# A minibinder against DNA-binding protein HB1

The surface that the binder covered on DNA-binding protein HB1, from Propionibacteriaceae, was a stretch of strands and loops in the C-terminal half of the target, where basic residues were interspersed with nonpolar ones. The binder was a helical protein of 90 residues. All structures and binding effects described here were computed, and none was measured.

Target sequence: MTKSELIKAIAKEASLTETQANEAVKALTDVITTALVNGEKVQLPGLLTAESVERPARNGRNPRTGESMTIPAHKAVKISASSTLKKAVSE

Starting binder: SPALYEAAKEALEVVFATHIKIAHNWINSQPDLSGLPQKEKNKIAAEFLEANKPIVMDDGRLTLKDNDLSMSDGEIEAMLERAIRELAAQ

Computed backbone of the complex, before any changes:
Amino acid sequence: MTKSELIKAIAKEASLTETQANEAVKALTDVITTALVNGEKVQLPGLLTAESVERPARNGRNPRTGESMTIPAHKAVKISASSTLKKAVSE
Amino acid sequence: SPALYEAAKEALEVVFATHIKIAHNWINSQPDLSGLPQKEKNKIAAEFLEANKPIVMDDGRLTLKDNDLSMSDGEIEAMLERAIRELAAQ
């Protein structure tokens, strides 16, 4: 299912126009992104949890010389499916 | 689930983009690399990602096990290989 197909399905299920559904999905993305940038955890019960996490520095390799190097600490996004969603998929 | 699969793909793209940025920051910090044409830098960045794959966690490397994704290891590896190939071709 592509993003376009998802928007059409949301429009049908929510009795919205496709333009309205697209705007809602875009707003959802923007709101979640802003929350994670601000260090806030996002919980969508029945669907997922999203949070920004810090990854520590780790060992890496210089691809040109093979010598050890450090990959610096960086932030990552962690997304976890809810248990309700997992049960619904029956896996 | 199509929705969970798409979320997994977006999360992987963020992980790859983060490591591409780390690779370019490293390249631009190296006096002998910082002046190279962007196409050459992209090839070196692709080599960096190949040498420093973000999908294994035995030594502090970022892995996808912290993301509850419904993708197989083979699908994740295929996406990484595609990202590396596309980067090298830029």

Each step made one or more replacements in the reference, meaning the best design up to that point, and was compared with it. The first reference was the starting binder, which had no reliably predicted position on the target.

## The binder's helices and the loop after helix 2

Step 1 made R61->K and N67->W in the binder's helix 2, where neither old residue had a known target partner. Predicted affinity fell, and both replacements were dropped. Lysine kept the positive charge and tryptophan added a large aromatic surface, but the variant had no dependable pose from which to read a cause.

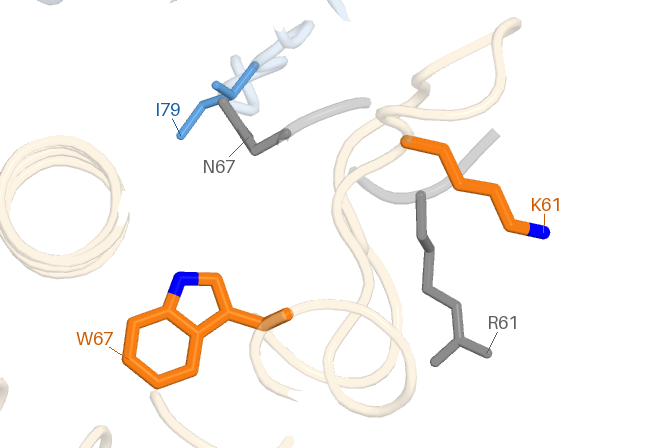
Binder replacements R61->K and N67->W with target I79, showing old side chains in gray, new ones in orange and target residues in blue. Throughout, dashed lines are the polar contacts of just the one model drawn; the text follows the consensus of the predictions, so the two can differ.

Step 2 combined L4->M in helix 1 with N52->Q and R61->S in helix 2, again with no established contacts to start from. Predicted binding was weaker, so the reference stayed. The binder's placement remained uncertain, and the three effects could not be separated.

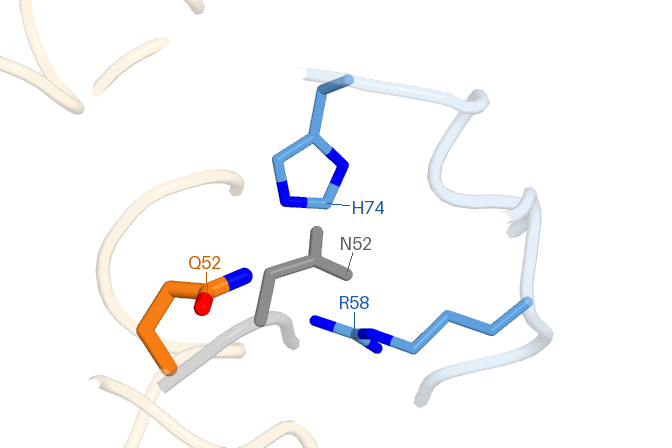
Binder N52->Q with target R58 and H74.

In step 3, N52->T was tried alone, exchanging a helix 2 amide with no assigned partner for a shorter, branched side chain. Predicted affinity fell, and the asparagine was kept. Threonine generally suits helices poorly, but no trustworthy contacts were available to explain the result.

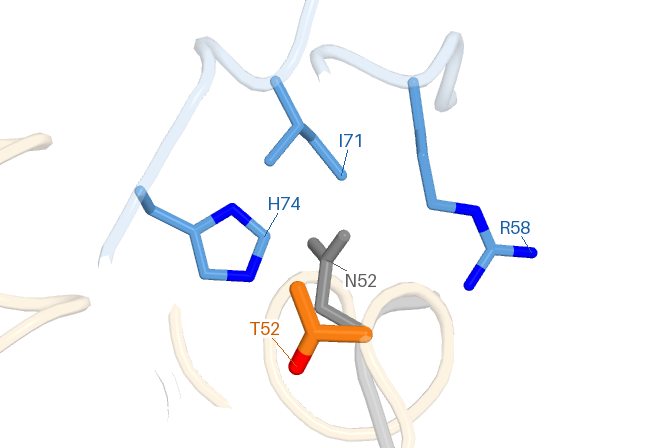
Binder N52->T with target R58, I71 and H74.

Step 4 paired E6->L in helix 1 with F48->I in helix 2, removing a charge and an aromatic ring whose contacts were still undefined. The pair gave weaker predicted binding and was discarded. With the pose unresolved, neither replacement could be singled out.

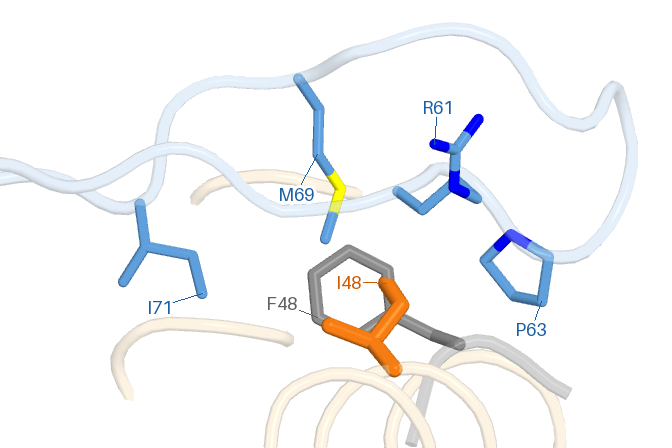
Binder F48->I with target R61, P63, M69 and I71.

Step 5 introduced E47->P and L62->F in helix 2 and D68->L in the following loop, none at a position with known contacts. Predicted affinity fell, leaving the starting binder as the reference. Proline may have disturbed the helix, and losing acidic side chains may have been costly against a basic target, but there was no reliable pose to support either idea.

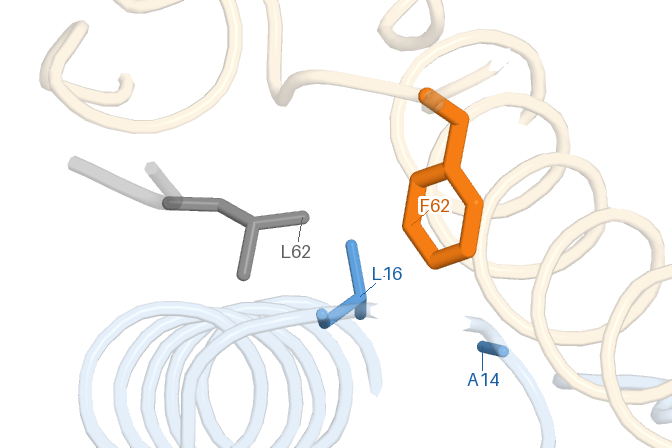
Binder L62->F with target A14 and L16.

## Around the target's P63 loop

Step 6 made L33->Y in the loop between the binder's first two helices, where the leucine had no identifiable partner. Predicted affinity rose, and this design became the reference. The binder now had a credible pose, with its Y33 lightly brushing target N62, R64 and T65. A ring tipped with a hydroxyl probably suited that polar patch better than leucine did, although such light contact explained the gain only in part.

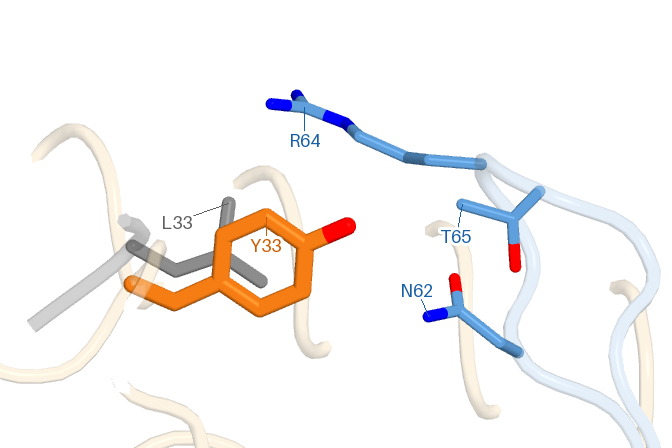
Binder L33->Y with target N62, R64 and T65.

Step 7 tested F48->G in helix 2. In the reference, the phenylalanine rested against target P63, M69 and I71. Predicted binding was much weaker, and the replacement was rejected. The variant no longer had a well-defined position on the target. Glycine probably left that nonpolar patch uncovered, and its flexibility may also have loosened the helix.

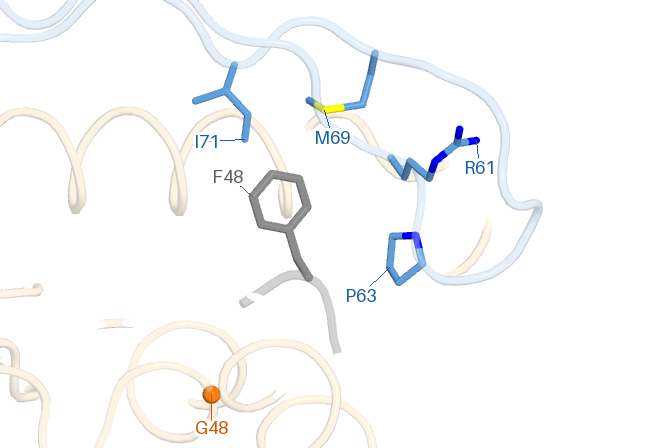
Binder F48->G with target R61, P63, M69 and I71.

Step 8 made W26->M in helix 1, where the tryptophan lay against target N62, P63 and M69. Predicted affinity fell sharply, so W26 stayed. The pose again became uncertain. Methionine is also nonpolar, which suggested that the site needed the breadth and rigidity of the indole ring as well as its hydrophobicity.

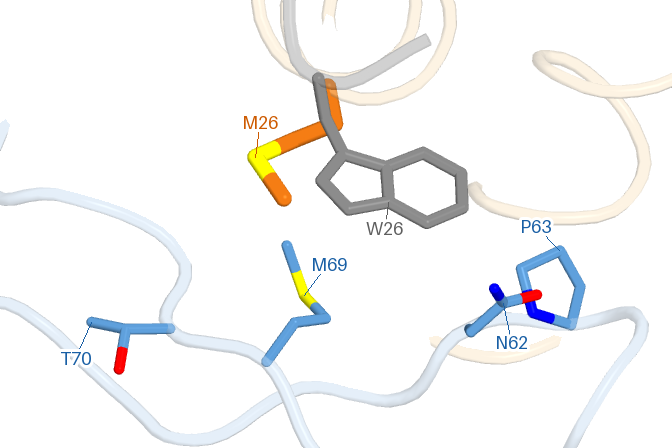
Binder W26->M with target N62, P63, M69 and T70.

Step 9 joined L4->T to F48->E. Binder L4, in helix 1, had packed against target A81, and F48 against target P63, M69 and I71. The variant had much weaker predicted binding and was set aside. No dependable pose remained. A carboxylate would be a poor match for the nonpolar patch, consistent with the cost of removing the ring in step 7, but the change at binder position 4 could also have contributed.

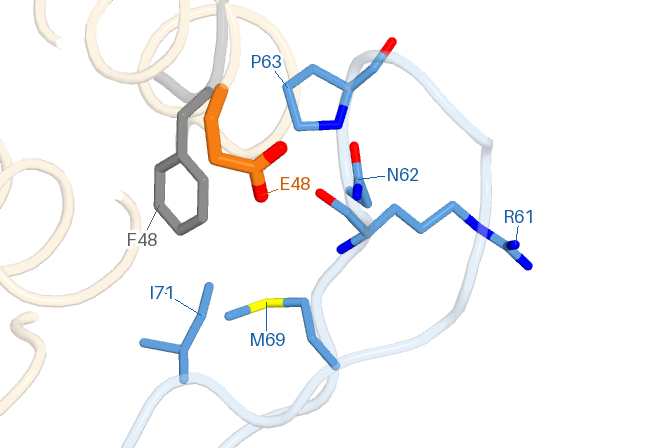
Binder F48->E with target R61, N62, P63, M69 and I71.

Step 10 combined H19->F in helix 1 with Y33->L in the loop. The histidine had formed a hydrogen bond with target R58, while the tyrosine had grazed target N62, R64 and T65. Predicted affinity fell, and the step 6 design remained the reference. The variant could not be placed reliably. Phenylalanine could not make the histidine's hydrogen bond, but undoing step 6 might have been enough to account for the loss.

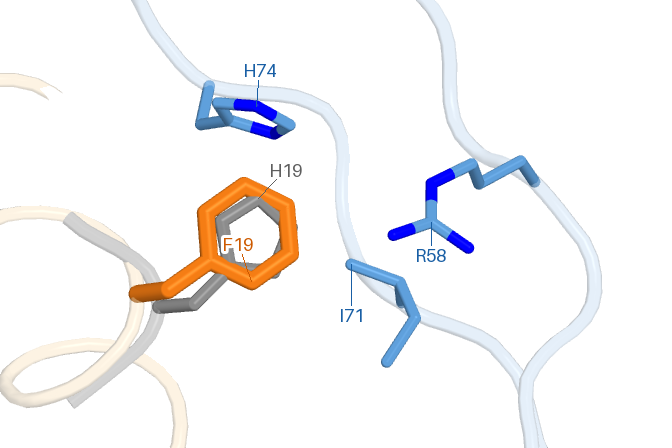
Binder H19->F with target R58, I71 and H74.

## Helix 2 along the target's strands and loop

Step 11 made T63->D and N67->Q toward the end of helix 2. The threonine had no consistent target contact, and the asparagine was hydrogen-bonded to the backbone of target I79. Predicted binding was stronger, and both replacements were carried forward. Binder D63 came just within reach of target R55, while Q67 bonded to the backbone of target V77 instead. An acid near an arginine and a longer amide beside a strand were both plausible benefits, but neither was tested alone.

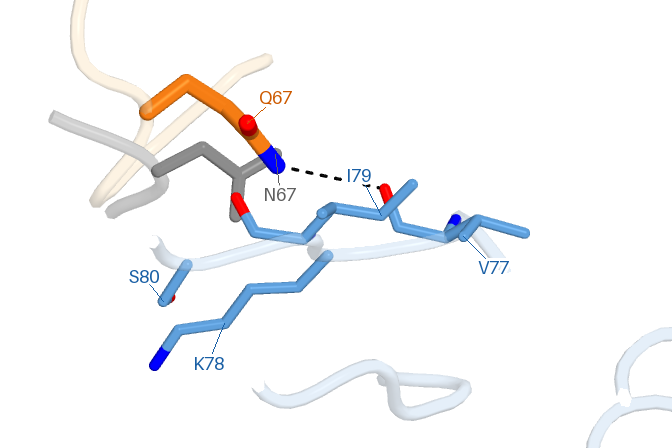
Binder N67->Q with target V77, K78, I79 and S80.

Step 12 made E40->I and I44->A, earlier in helix 2. Both old residues had engaged target R64, the glutamate through a salt bridge and the isoleucine through packing. There was a large fall in predicted affinity, and neither replacement was kept. The binder's position became unreliable. An arginine offers both a charged tip and an aliphatic stem, and removing a partner for each at once probably left this one poorly held.

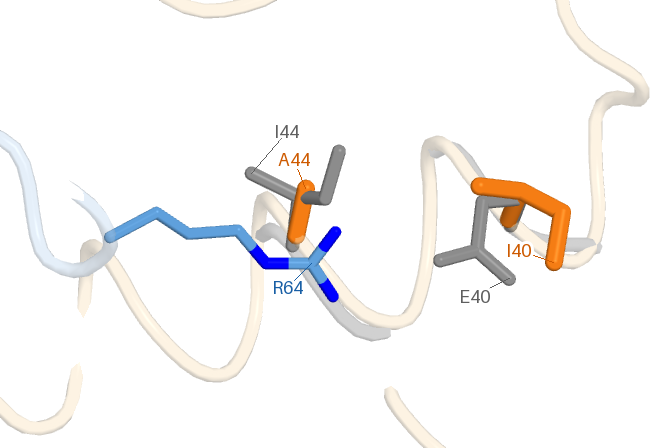
Binder E40->I and I44->A with target R64.

Step 13 brought together G60->A and R61->M in helix 2 and D68->E in the following loop. The first two residues had no lasting target contact, while the aspartate formed a salt bridge with target K86. Predicted affinity rose greatly, and all three replacements entered the reference.

Binder A60 and M61 still made no consistent contact, but E68 packed against target S80 and hydrogen-bonded to the backbone of target A81. The whole pose shifted. Binder I55 gained packing on target R58, and binder D59 packed on target R55 and formed a salt bridge with target R58. Binder H19 and I22 lost their packing on target H74, and binder Y33 lost a hydrogen bond to target N62. Glutamate's extra reach may have favored the new arrangement, and alanine may have steadied the helix, but no single replacement could be given the credit.

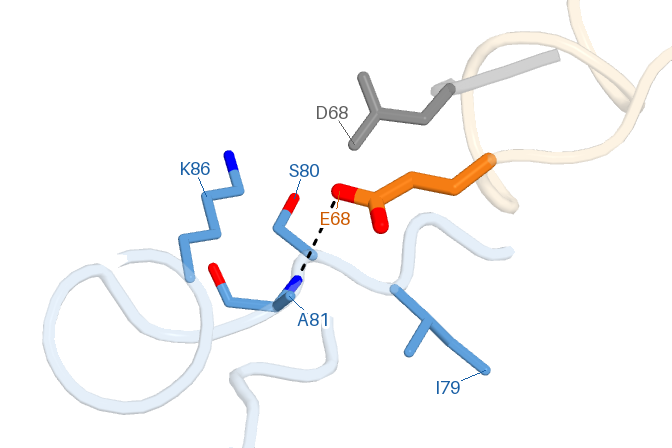
Binder D68->E with target I79, S80, A81 and K86.

## The target's nonpolar patch and neighboring arginines

Step 14 made W26->Y, E47->M and I55->W. Binder W26 had packed on target N62, P63 and M69, binder E47 had formed a salt bridge with target R64, and binder I55 had rested on target R58. Predicted binding was weaker, so the step 13 design stayed.

Binder Y26 hydrogen-bonded to target N62 and still met M69, but no longer covered P63, against which binder M47 now packed. Binder W55 lay on target R58 and I71 and bonded to the backbone of target N59. Elsewhere, binder N52 gained contact with target I71 as F48 lost it, and binder D59 hydrogen-bonded to target H74. The new contacts apparently did not make up for the lost salt bridge and altered aromatic packing.

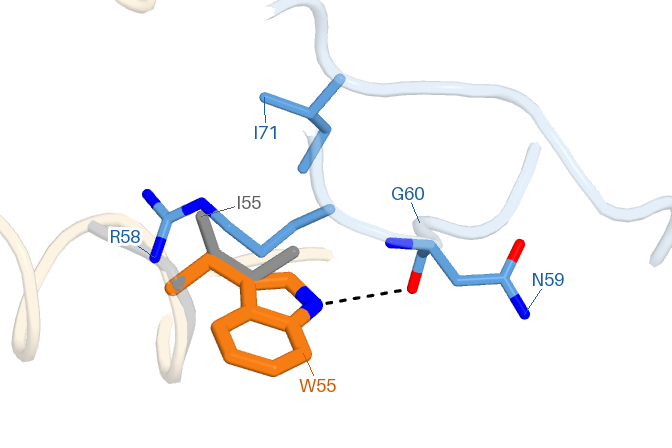
Binder I55->W with target R58, N59, G60 and I71.

Step 15 paired F48->M with E68->I. The phenylalanine had covered target P63, M69 and I71, and the glutamate had contacted target S80 and the backbone of A81. Predicted affinity fell steeply, and the pair was dropped.

Binder M48 still reached target P63 and M69 but not I71, and binder I68 made no stable contact. Binder N52 and I55 picked up target I71, and binder E40 formed a salt bridge with target R64. However, binder W26 lost target P63, and binder D59 lost its packing on target R55. Two separate parts of the interface had probably been weakened, in unknown proportions.

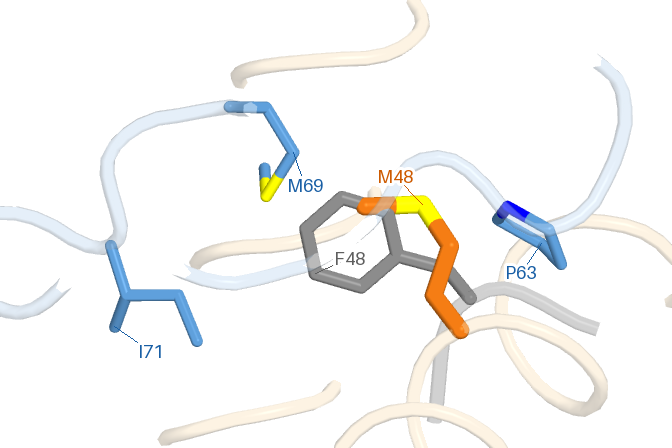
Binder F48->M with target P63, M69 and I71.

Step 16 tested D59->V in helix 2, where the aspartate packed on target R55 and formed a salt bridge with target R58. Predicted affinity was essentially unchanged, and the reference was retained. Binder V59 packed on target R58 and H74, while binder N52 and I55 gained contact with target I71. The neighboring binder D58 took over the salt bridge with target R58, which probably helped offset the lost charge.

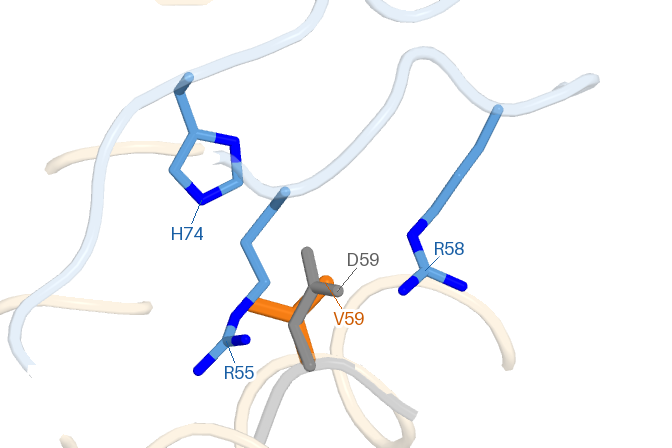
Binder D59->V with target R55, R58 and H74.

## The interface as a whole

The best design came from step 13 and carried L33->Y, G60->A, R61->M, T63->D, N67->Q and D68->E. Its predicted binding was much stronger than that of the starting binder, and its interface was modelled with confidence.

Final binder: SPALYEAAKEALEVVFATHIKIAHNWINSQPDYSGLPQKEKNKIAAEFLEANKPIVMDDAMLDLKDQELSMSDGEIEAMLERAIRELAAQ

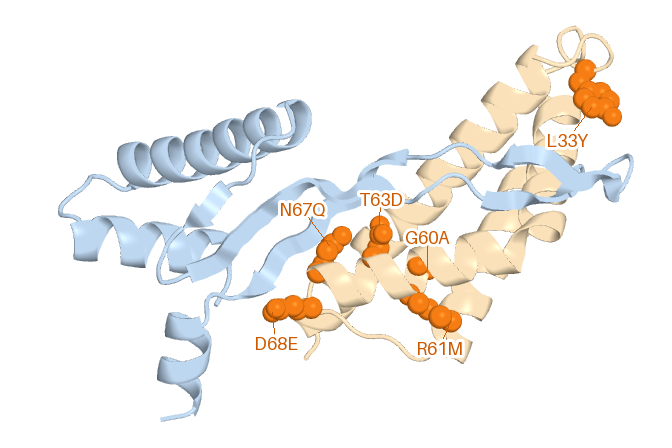
The whole final complex, with the target in pale blue, the binder in pale orange and side chains that differ from the start as orange spheres.

The predictions favored large aromatic side chains over target P63, M69 and I71, supplied by binder W26 and F48. Binder I22 and A51 added packing around that patch, T18 met target H74, and N52 bonded to the backbone of target R61. Every variant that replaced W26 or F48 had weaker predicted binding, although only W26->M and F48->G were tested alone.

Around the target's arginines, the predictions favored acids combined with nonpolar packing. Binder Y33, I44 and E47 surrounded target R64, and tyrosine was preferred to leucine at position 33. Binder I55 and D59 met target R58, while binder L62, D63 and D66 gathered at target R55. Position 59 tolerated valine with another acid next door. At the far end, binder D66 made a backbone hydrogen bond with target I79, and the long polar side chain of binder E68 reached the backbone of target A81.

The predictions argued against shrinking the two aromatics or stripping target R64 of its partners. With less certainty, since other replacements came with them, they also disfavored a charge at binder position 48 and a nonpolar side chain at binder position 68.